Side-chain requirements for a minibinder against Imm1

The site on Imm1, an immunity protein from Cyanophyceae, poses a problem of mixed chemistry. Its strands and loops set hydrophobic side chains among several acidic ones, so a binder has to cover nonpolar surface while accommodating negative charge nearby. All structures and binding effects described here were computed, and none is an experimental finding.

The target, possibly one domain of the full protein, was: MFVLDLSVEKWVGPLDEGHLIDNPTWQQIESAICELDGKTKTLVTLGADEETYMTIGGGKGGKYIVSVTFDNIDFYNSVDRSLGSKMEKLVVGGQLGNYPAKISVDLQTALLAAQTFARSGELEESVTWENSESLAMVGSAR

The starting 63-residue minibinder was: MERKILEVNRVWEVIDKKLYVTFNIYYIEGGEEKEKTVMLEGMTPKDLVGKSSEEKILELLEQ

A model of the two together, with the target as the first chain:
């Protein structure tokens, strides 16, 4: 696959005792995304190299933030344009953050986006993507 | 004296076309609550995962 590594969190208080899986299978990636609970597992990273990776964060309430970069500079977020800019709280990377409702997607959308990226390094065409000036990730262990 | 990590905030930002992570670390040392802020470049989210984030956080306190 295009993706060469998978990171999985395990929050214990303010510390992440997670691990990295080299050369993951799609089943391992799918399971990691499905295990996101907004508490002890709040972010997975699908990595191709130091500059190219997808992050999927959240999980609480069936809501996910999906972000892709190819250069560590420009980030593309999945969006649901039927939703507005009202702020919603999600835990991503162990941190409670505020995210516009439109950048949160459901599990089915997150899995579809992850599968296309993991296999080919492409942005899934059936998903709407917007360039973001800021990262979708904000970490806190408070 | 041992340090006990109470809370760690991690903020990812792109500033002037570079990715930074800023740690705000709250800890106890010598019975006192303390705070340290450390900004790093050249990291990605997976770089914070691995053996133990405690070891990484303690290393940041030594900078």
């Amino acid at each position: 696959m295009f993706v060469l590594d998978l990171s999985v969190e395990k929050w214990v208080g303010p510390l992440d005792e997670g691990h990295l899986i080299d050369n993951p299978t799609w089943q391992q990636i799918e399971s990691a995304i499905c295990e996101l609970d907004g508490k002890t597992k709040t972010l997975v990273t699908l990595g191709a190299d130091e500059e190219t990776y997808m992050t999927i964060g959240g999980g609480k309430g069936g809501k996910y933030i999906v972000s892709v970069t190819f250069d560590n500079i420009d980030f593309y977020n999945s969006v649901d344009r039927s939703l507005g800019s009202k702020m919603e709280k999600l835990v991503v990377g162990g941190q409670l953050g505020n995210y516009p409702a439109k950048i949160s997607v459901d599990l089915q959308t997150a899995l579809l986006a992850a599968q296309t990226f993991a296999r080919s390094g492409e942005l899934e065409e059936s998903v709407t993507w917007e360039n973001s000036e800021s990262l979708a990730m904000v970490g806190s262990a408070r | 004296m041992e340090r006990k990590i109470l809370e760690v905030n991690r903020v990812w930002e792109v500033i002037d076309k570079k990715l930074y992570v800023t740690f705000n670390i709250y800890y106890i040392e010598g019975g006192e609550e303390k705070e340290k802020t450390v900004m790093l470049e050249g990291m990605t989210p997976k770089d914070l995962v691995g053996k133990s984030s405690e070891e990484k956080i303690l290393e940041l306190l030594e900078q």

A script chose the mutations, all of them in the binder. Each candidate was built from and compared with the template, meaning the best design up to that point.

Candidate 1. K17I replaced a loop lysine that lay against target Ile73. The mutation was predicted to be tolerated, with no real gain, and the template stayed. Ile17 only grazed Ile73, so matching one hydrophobic residue with another brought no closer packing.

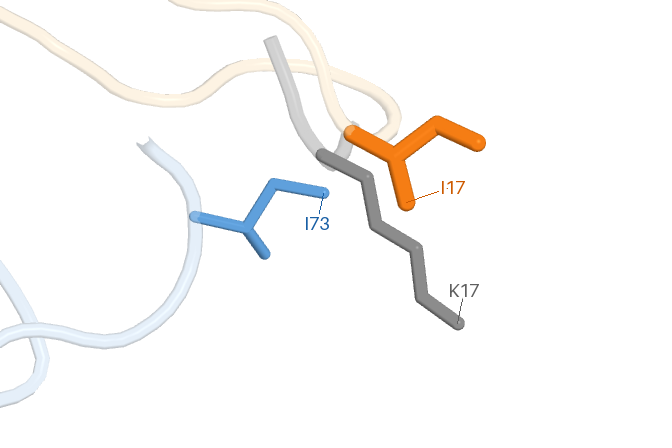
K17I is shown beside target Ile73, with the old side chain gray, the new one orange and target residues blue. Each close-up shows one of several predicted models, with close polar atoms joined by dashes; the text goes by what most predictions agree on, which may be fewer bonds.

Candidate 2. K46E reversed the charge of a loop lysine that packed against target Asp5 and formed a salt bridge with it. This was predicted to impair binding severely and was dropped. No reliable binding mode emerged, probably because an attraction to Asp5 had become a repulsion between two carboxylates.

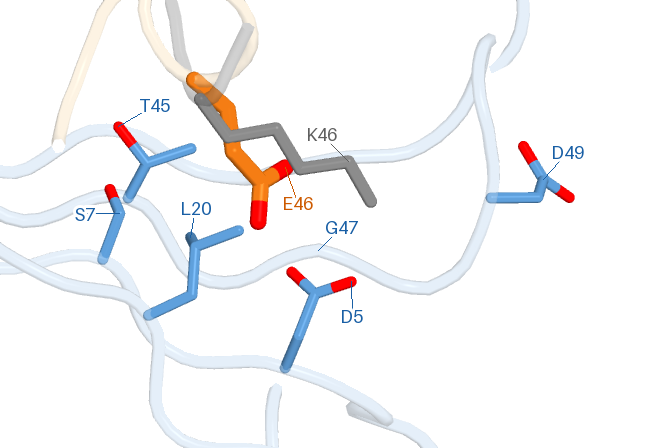
K46E is shown with target residues including Asp5, Leu20 and Asp49.

Candidate 3. L6K put a charge in the first strand, where leucine had only brushed target Pro14. Predicted binding was essentially unchanged, as was the template. Lys6 made the same marginal contact, suggesting that the interface asked little of this side chain.

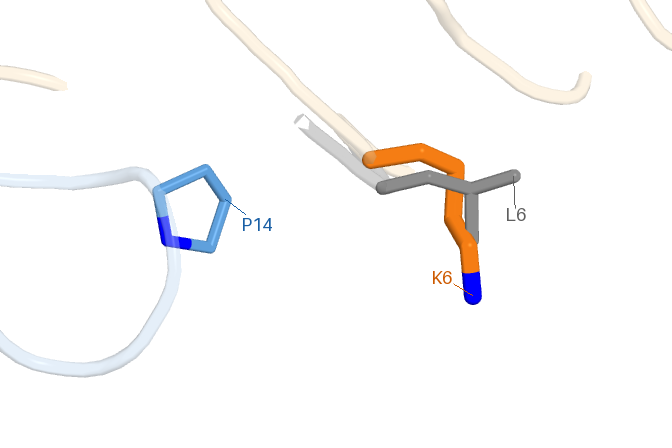
L6K is shown near target Pro14.

Candidate 4. I5M, E7W, K17S and L19F came together. In the first strand, Ile5 had rested on target Pro14 and Leu15, while Glu7 met target Ala141 and Arg142, holding the latter by a salt bridge and a hydrogen bond to its backbone. Lys17 had touched target Ile73, and Leu19, in the second strand, target Asn72. The set was predicted to be highly damaging and was discarded. The complex could not be modelled with confidence, and the loss could not be traced to any one mutation.

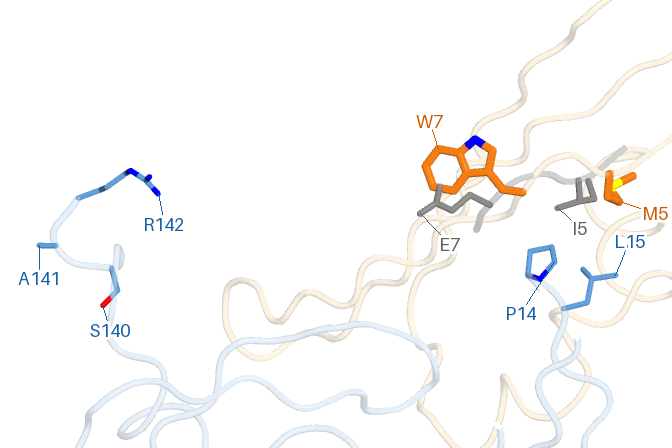
E7W and I5M are shown with target Pro14, Leu15 and Ser140 through Arg142.

Candidate 5. K17R and M43L altered two loop residues, the lysine on target Ile73 and a methionine with no consistent target contact. The pair was predicted to be advantageous and became the template. Arg17 still lay on Ile73, and Leu43 found no steady partner. Arginine's reach and charge may have suited the neighboring target Asp74, but the contacts did not explain the gain, and neither mutation was tested alone.

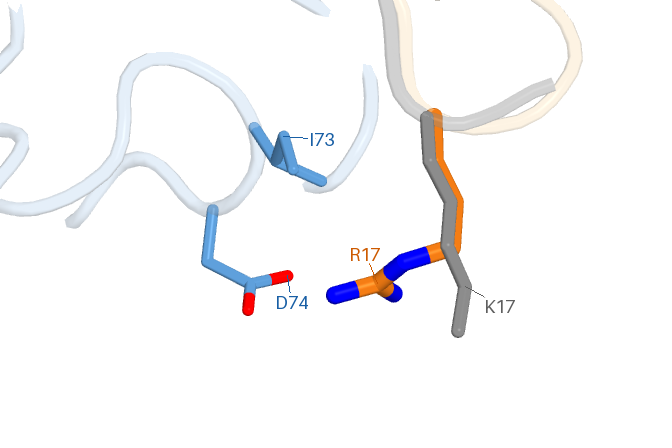
K17R is shown with target Ile73 and Asp74.

Candidate 6. L6I, E7L, R17M and G50R were combined. In this template Leu6 and Glu7 skimmed target Pro14, Arg17 covered target Ile73, and the backbone of loop residue Gly50 hydrogen-bonded to target Asp16. The combination was predicted to impair binding and was set aside. Ile6 and Met17 kept their predecessors' contacts, Leu7 reached target Arg142, and Arg50 lay on target Leu20. The binder shifted, losing both the Gly50 hydrogen bond and the packing of its Thr44 on target Tyr53, which may have outweighed the new contacts.

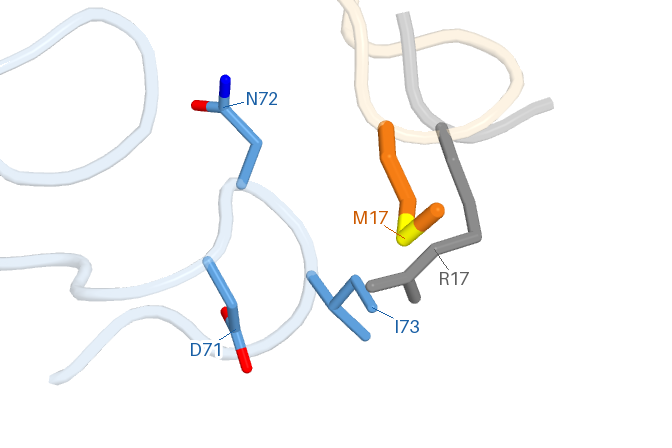
R17M is shown with target Asp71, Asn72 and Ile73, the old binder overlaid on the new pose.

Candidate 7. I5L, W12P, L19I and V49K affected both strands and a loop. Ile5 had contacted target Pro14, and Trp12 had packed on target Val138 with a backbone hydrogen bond to target Ser140. Leu19 had grazed target Tyr53 and Asn72, and Val49 had sat against target Ser7, Gly18 and His19. The predicted damage was severe, so the template stood. No dependable pose was found. Proline lacks an amide hydrogen and disrupts strands, and lysine may have crowded the valine's site, but their effects could not be separated.

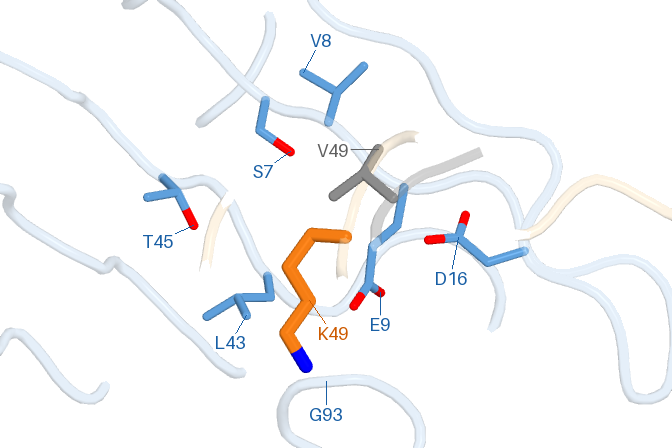
V49K is shown with target residues including Ser7, Glu9 and Asp16.

Candidate 8. R17V, L48E, G50H and E54V were made together. Arg17 had packed on target Ile73, and Glu54, in the helix, on target Leu15. Loop residue Leu48 had lightly touched target Asp16, to which Gly50 hydrogen-bonded. This group was predicted to be damaging and was not kept. Both valines preserved the packing, but Glu48 and His50 made no lasting contact, and binder Val49 left target Ser7. A loosened loop may have cost more than binder Arg10 gained through added contacts with target Gly93 and Gln95.

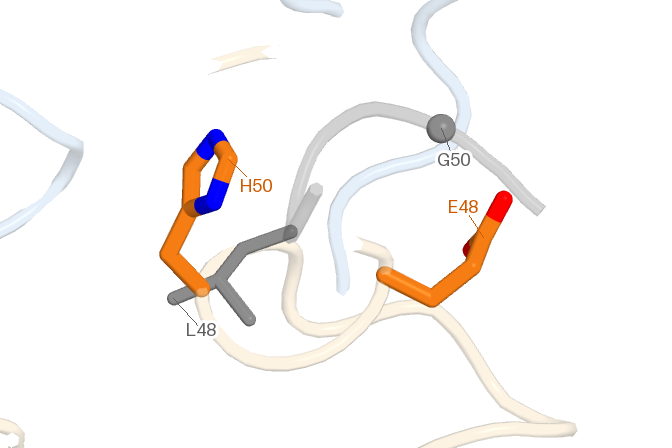
G50H and L48E are shown with the old binder overlaid on the new pose and no target residue close enough to draw.

Candidate 9. L19M changed the second-strand leucine that made only glancing contact with target Tyr53 and Asn72. It was predicted to improve binding and was carried forward. Met19 packed against target Asn72, Phe75 and Leu135, and the backbone of binder Leu43 gained a hydrogen bond to Asn72. The longer, unbranched side chain probably reached a hydrophobic patch that leucine could not.

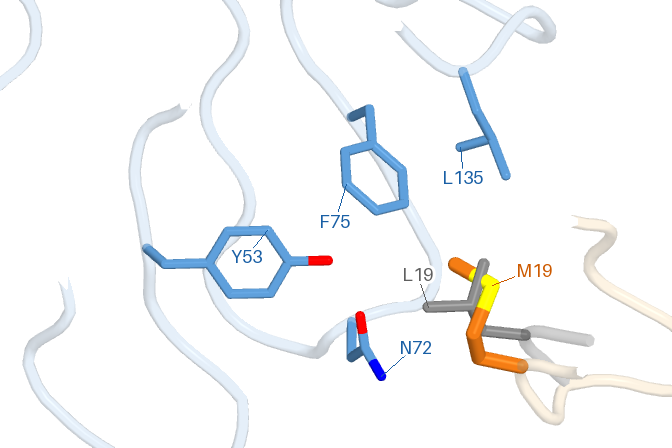
L19M is shown among target Tyr53, Asn72, Phe75 and Leu135.

Candidate 10. L6V, W12Y, T44S and G50E were applied to the new template. Leu6 had brushed target Pro14, Trp12 had rested on target Leu135, Thr44 had packed on target Tyr53, and Gly50 had skimmed target Asp16 and Gly18. Together they were predicted to impair binding heavily and were rejected. Val6 and Tyr12 kept the old contacts, but Ser44 only grazed target Glu50, and the binder's new Glu50 had no steady partner. Binder Val14, Leu43 and Val49 also lost contacts with target Ile73, Asn72 and His19, respectively. Adding an acid near Asp16 may have contributed to this broad loosening.

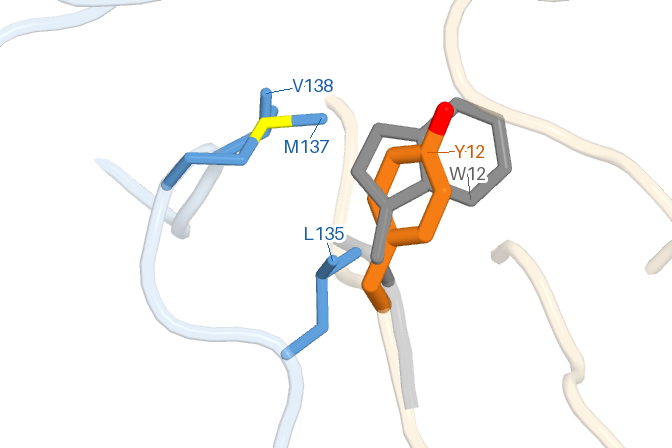
W12Y is shown with target Leu135, Met137 and Val138.

Candidate 11. R10L, E13W, G50H and E54I included a first-strand arginine with three roles: it packed on target Trp11, hydrogen-bonded to the backbone of target Pro14, and bonded through its own backbone to target Gln95. Glu13 had no regular partner, Gly50 lightly touched target Asp16 and Gly18, and Glu54 lay on target Leu15. The set was predicted to be very damaging, and the template remained. No credible pose was obtained. Losing the well-connected Arg10 was a plausible cause, though it was not isolated.

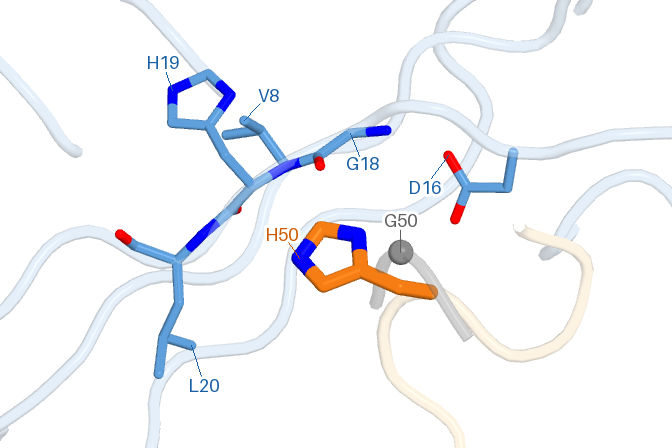
G50H is shown with target residues including Asp16, Gly18 and His19.

Candidate 12. L6W, T44N, G50K and S52E replaced Thr44, which packed on target Tyr53, and three residues with faint contacts: Leu6 with target Pro14, Gly50 with target Asp16 and Gly18, and loop residue Ser52 with target Leu15 and Asp16. All four together were predicted to be tolerated, without displacing the template. Trp6 stayed peripheral and Lys50 made no steady contact. Asn44 retained Tyr53 and hydrogen-bonded to the backbone of target Glu50. Glu52 formed a backbone-to-backbone hydrogen bond with Asp16 but brought like charges together, so gains and costs may have cancelled.

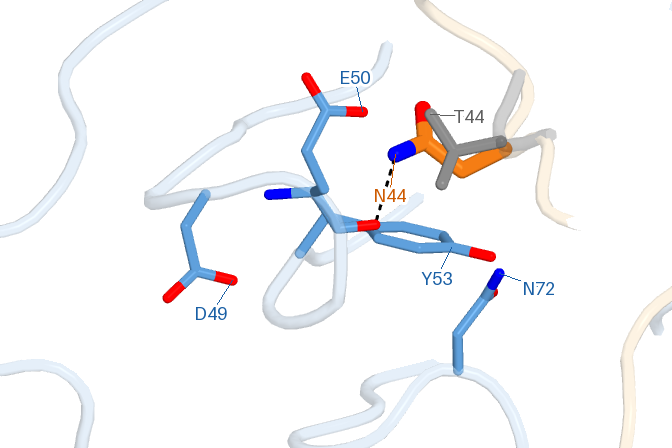
T44N is shown with target Asp49, Glu50, Tyr53 and Asn72.

Candidate 13. N9R, W12Y, R17K and T44S changed first-strand Asn9, which grazed target Gln95, along with Trp12, Arg17 and Thr44, which packed on target Leu135, Ile73 and Tyr53, respectively. The candidate was predicted to impair binding and went no further. Arg9 remained marginal, Tyr12 added target Val138, and Ser44 kept Tyr53. Lys17 only brushed Ile73, and binder Arg10 lost its bond to target Pro14. The result was consistent with a preference for arginine at 17 but did not establish it.

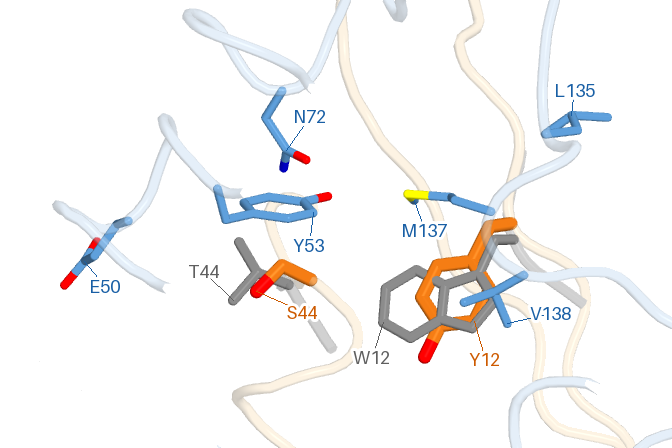
W12Y and T44S are shown with target residues including Tyr53, Leu135 and Val138.

Candidate 14. E54L removed the charge from the helix residue lying on target Leu15. The predicted effect was neutral, and the template kept its glutamate. Leu54 packed on the same residue, suggesting that the nonpolar stem of glutamate already served well enough.

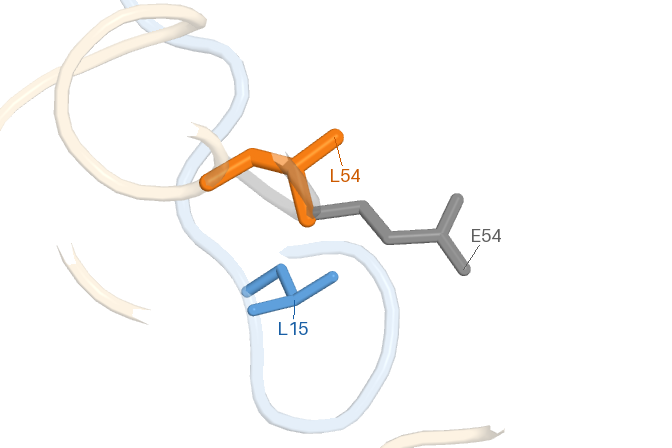
E54L is shown beside target Leu15, the old binder overlaid on the new pose.

Candidate 15. V8R lengthened a first-strand residue that had slight contact with target Pro14 and Gln95. It was predicted to be damaging and was not adopted. Arg8 packed on target Trp11 and hydrogen-bonded to the Pro14 backbone, while binder Arg10 lost that same bond. The two arginines probably competed for one site, crowding positive charges together.

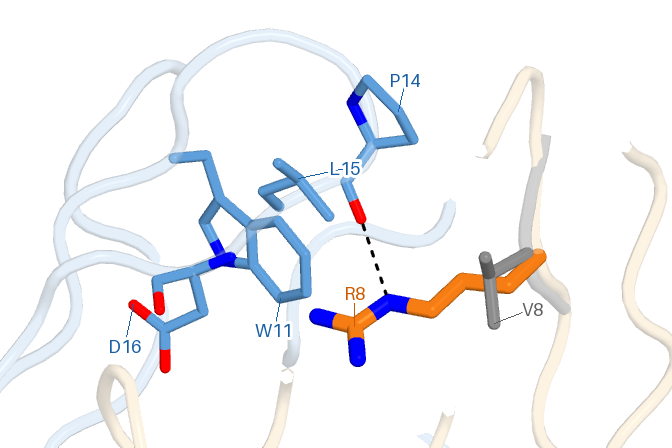
V8R is shown with target Trp11, Pro14, Leu15 and Asp16.

Candidate 16. P45K replaced the loop proline seated against target Tyr53 and Met137. A large impairment of binding was predicted, leaving the template in place. Lys45 still packed on Tyr53 and gained a backbone hydrogen bond to it, but no longer reached Met137, and binder Asp47 came close to the like-charged target Glu50. Proline had probably both filled a nonpolar recess and held the loop in shape.

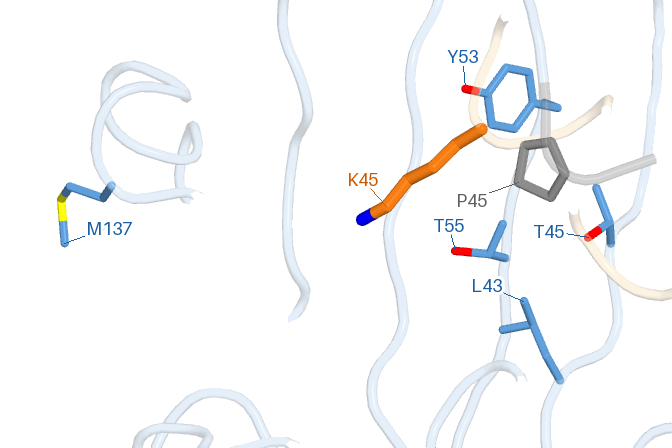
P45K is shown with target residues including Thr45, Tyr53 and Met137.

Candidate 17. N9R, S52G, S53T and I57L all involved weak contacts: Asn9 with target Gln95, loop residues Ser52 and Ser53 with target Leu15 and Asp16, and helix residue Ile57 with Leu15. The combination was predicted to be advantageous and became the template. Arg9, Thr53 and Leu57 stayed marginal, while Gly52 formed a backbone-to-backbone hydrogen bond with Asp16. Binder Ile5 gained target Leu15 and binder Val49 traded target Gly18 for Leu20, although Arg10 lost its bond to target Pro14. Glycine may have let the loop settle without the repulsion seen with Glu52, but no mutation could be credited alone.

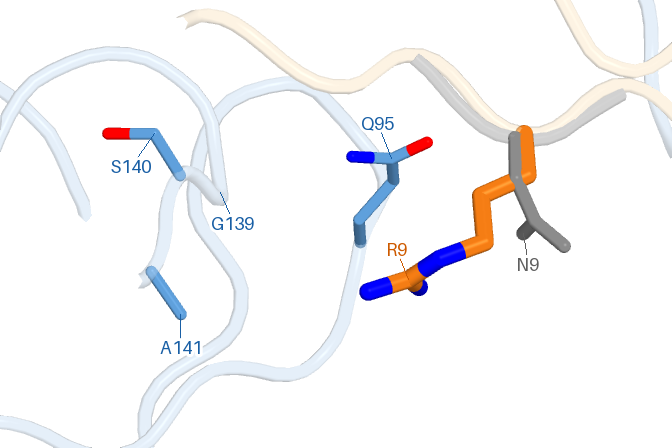
N9R is shown with target Gln95, Gly139, Ser140 and Ala141.

Candidate 18. L6V shortened the leucine that skimmed target Pro14. It was predicted to be tolerated but no better, and was not retained. Val6 touched Pro14 just as lightly, again suggesting a permissive position.

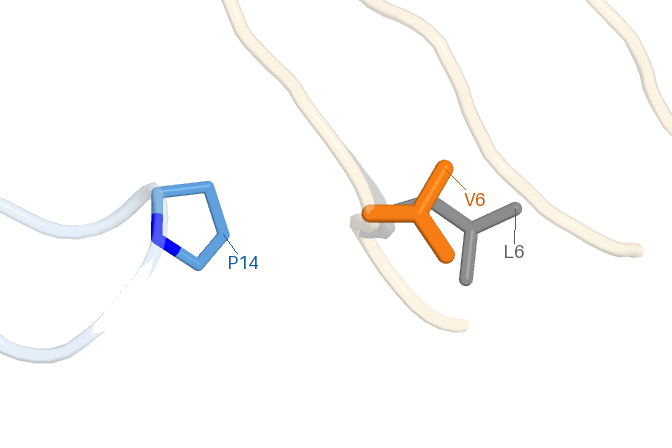
L6V is shown near target Pro14.

The best design overall was candidate 17, which carried N9R, K17R, L19M, M43L, S52G, S53T and I57L. Its interface was modelled with confidence, and it was predicted to bind far better than the starting design.

Its sequence was: MERKILEVRRVWEVIDRKMYVTFNIYYIEGGEEKEKTVMLEGLTPKDLVGKGTEEKLLELLEQ

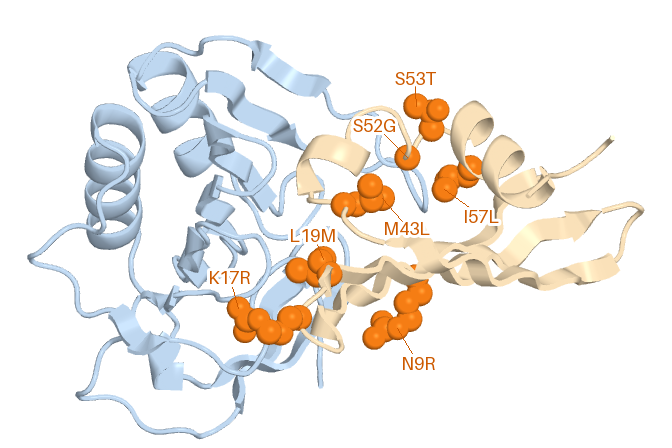
The final complex is shown with the target pale blue, the binder pale orange and the side chains that differ from the start as orange spheres.

The predictions favored three binder residues most clearly, each supported by a single mutation: a positive Lys46 opposite target Asp5, a compact Pro45 on target Tyr53 and Met137, and a long, flexible Met19 against target Asn72 and Phe75.

Support for the rest came mainly from combined mutations and modelled contacts. It favored Arg17, which in the final model both covered target Ile73 and formed a salt bridge with target Asp74, and Arg10 on target Trp11. Nonpolar binder residues supplied further packing: Ile5 on target Pro14 and Leu15, Trp12 on target Val138, Val14 on target Ile73 and Leu135, and Val49 on target His19 and Leu20. Backbone hydrogen bonds joined binder Arg10, Leu43 and Gly52 to target Gln95, Asn72 and Asp16, respectively.

Binder position 6 accepted varied side chains, and position 54 took glutamate or leucine equally well. The predictions argued against an acid at 46, lysine in place of Pro45 and a second arginine at 8, and less firmly against proline in the first strand or acids near target Asp16.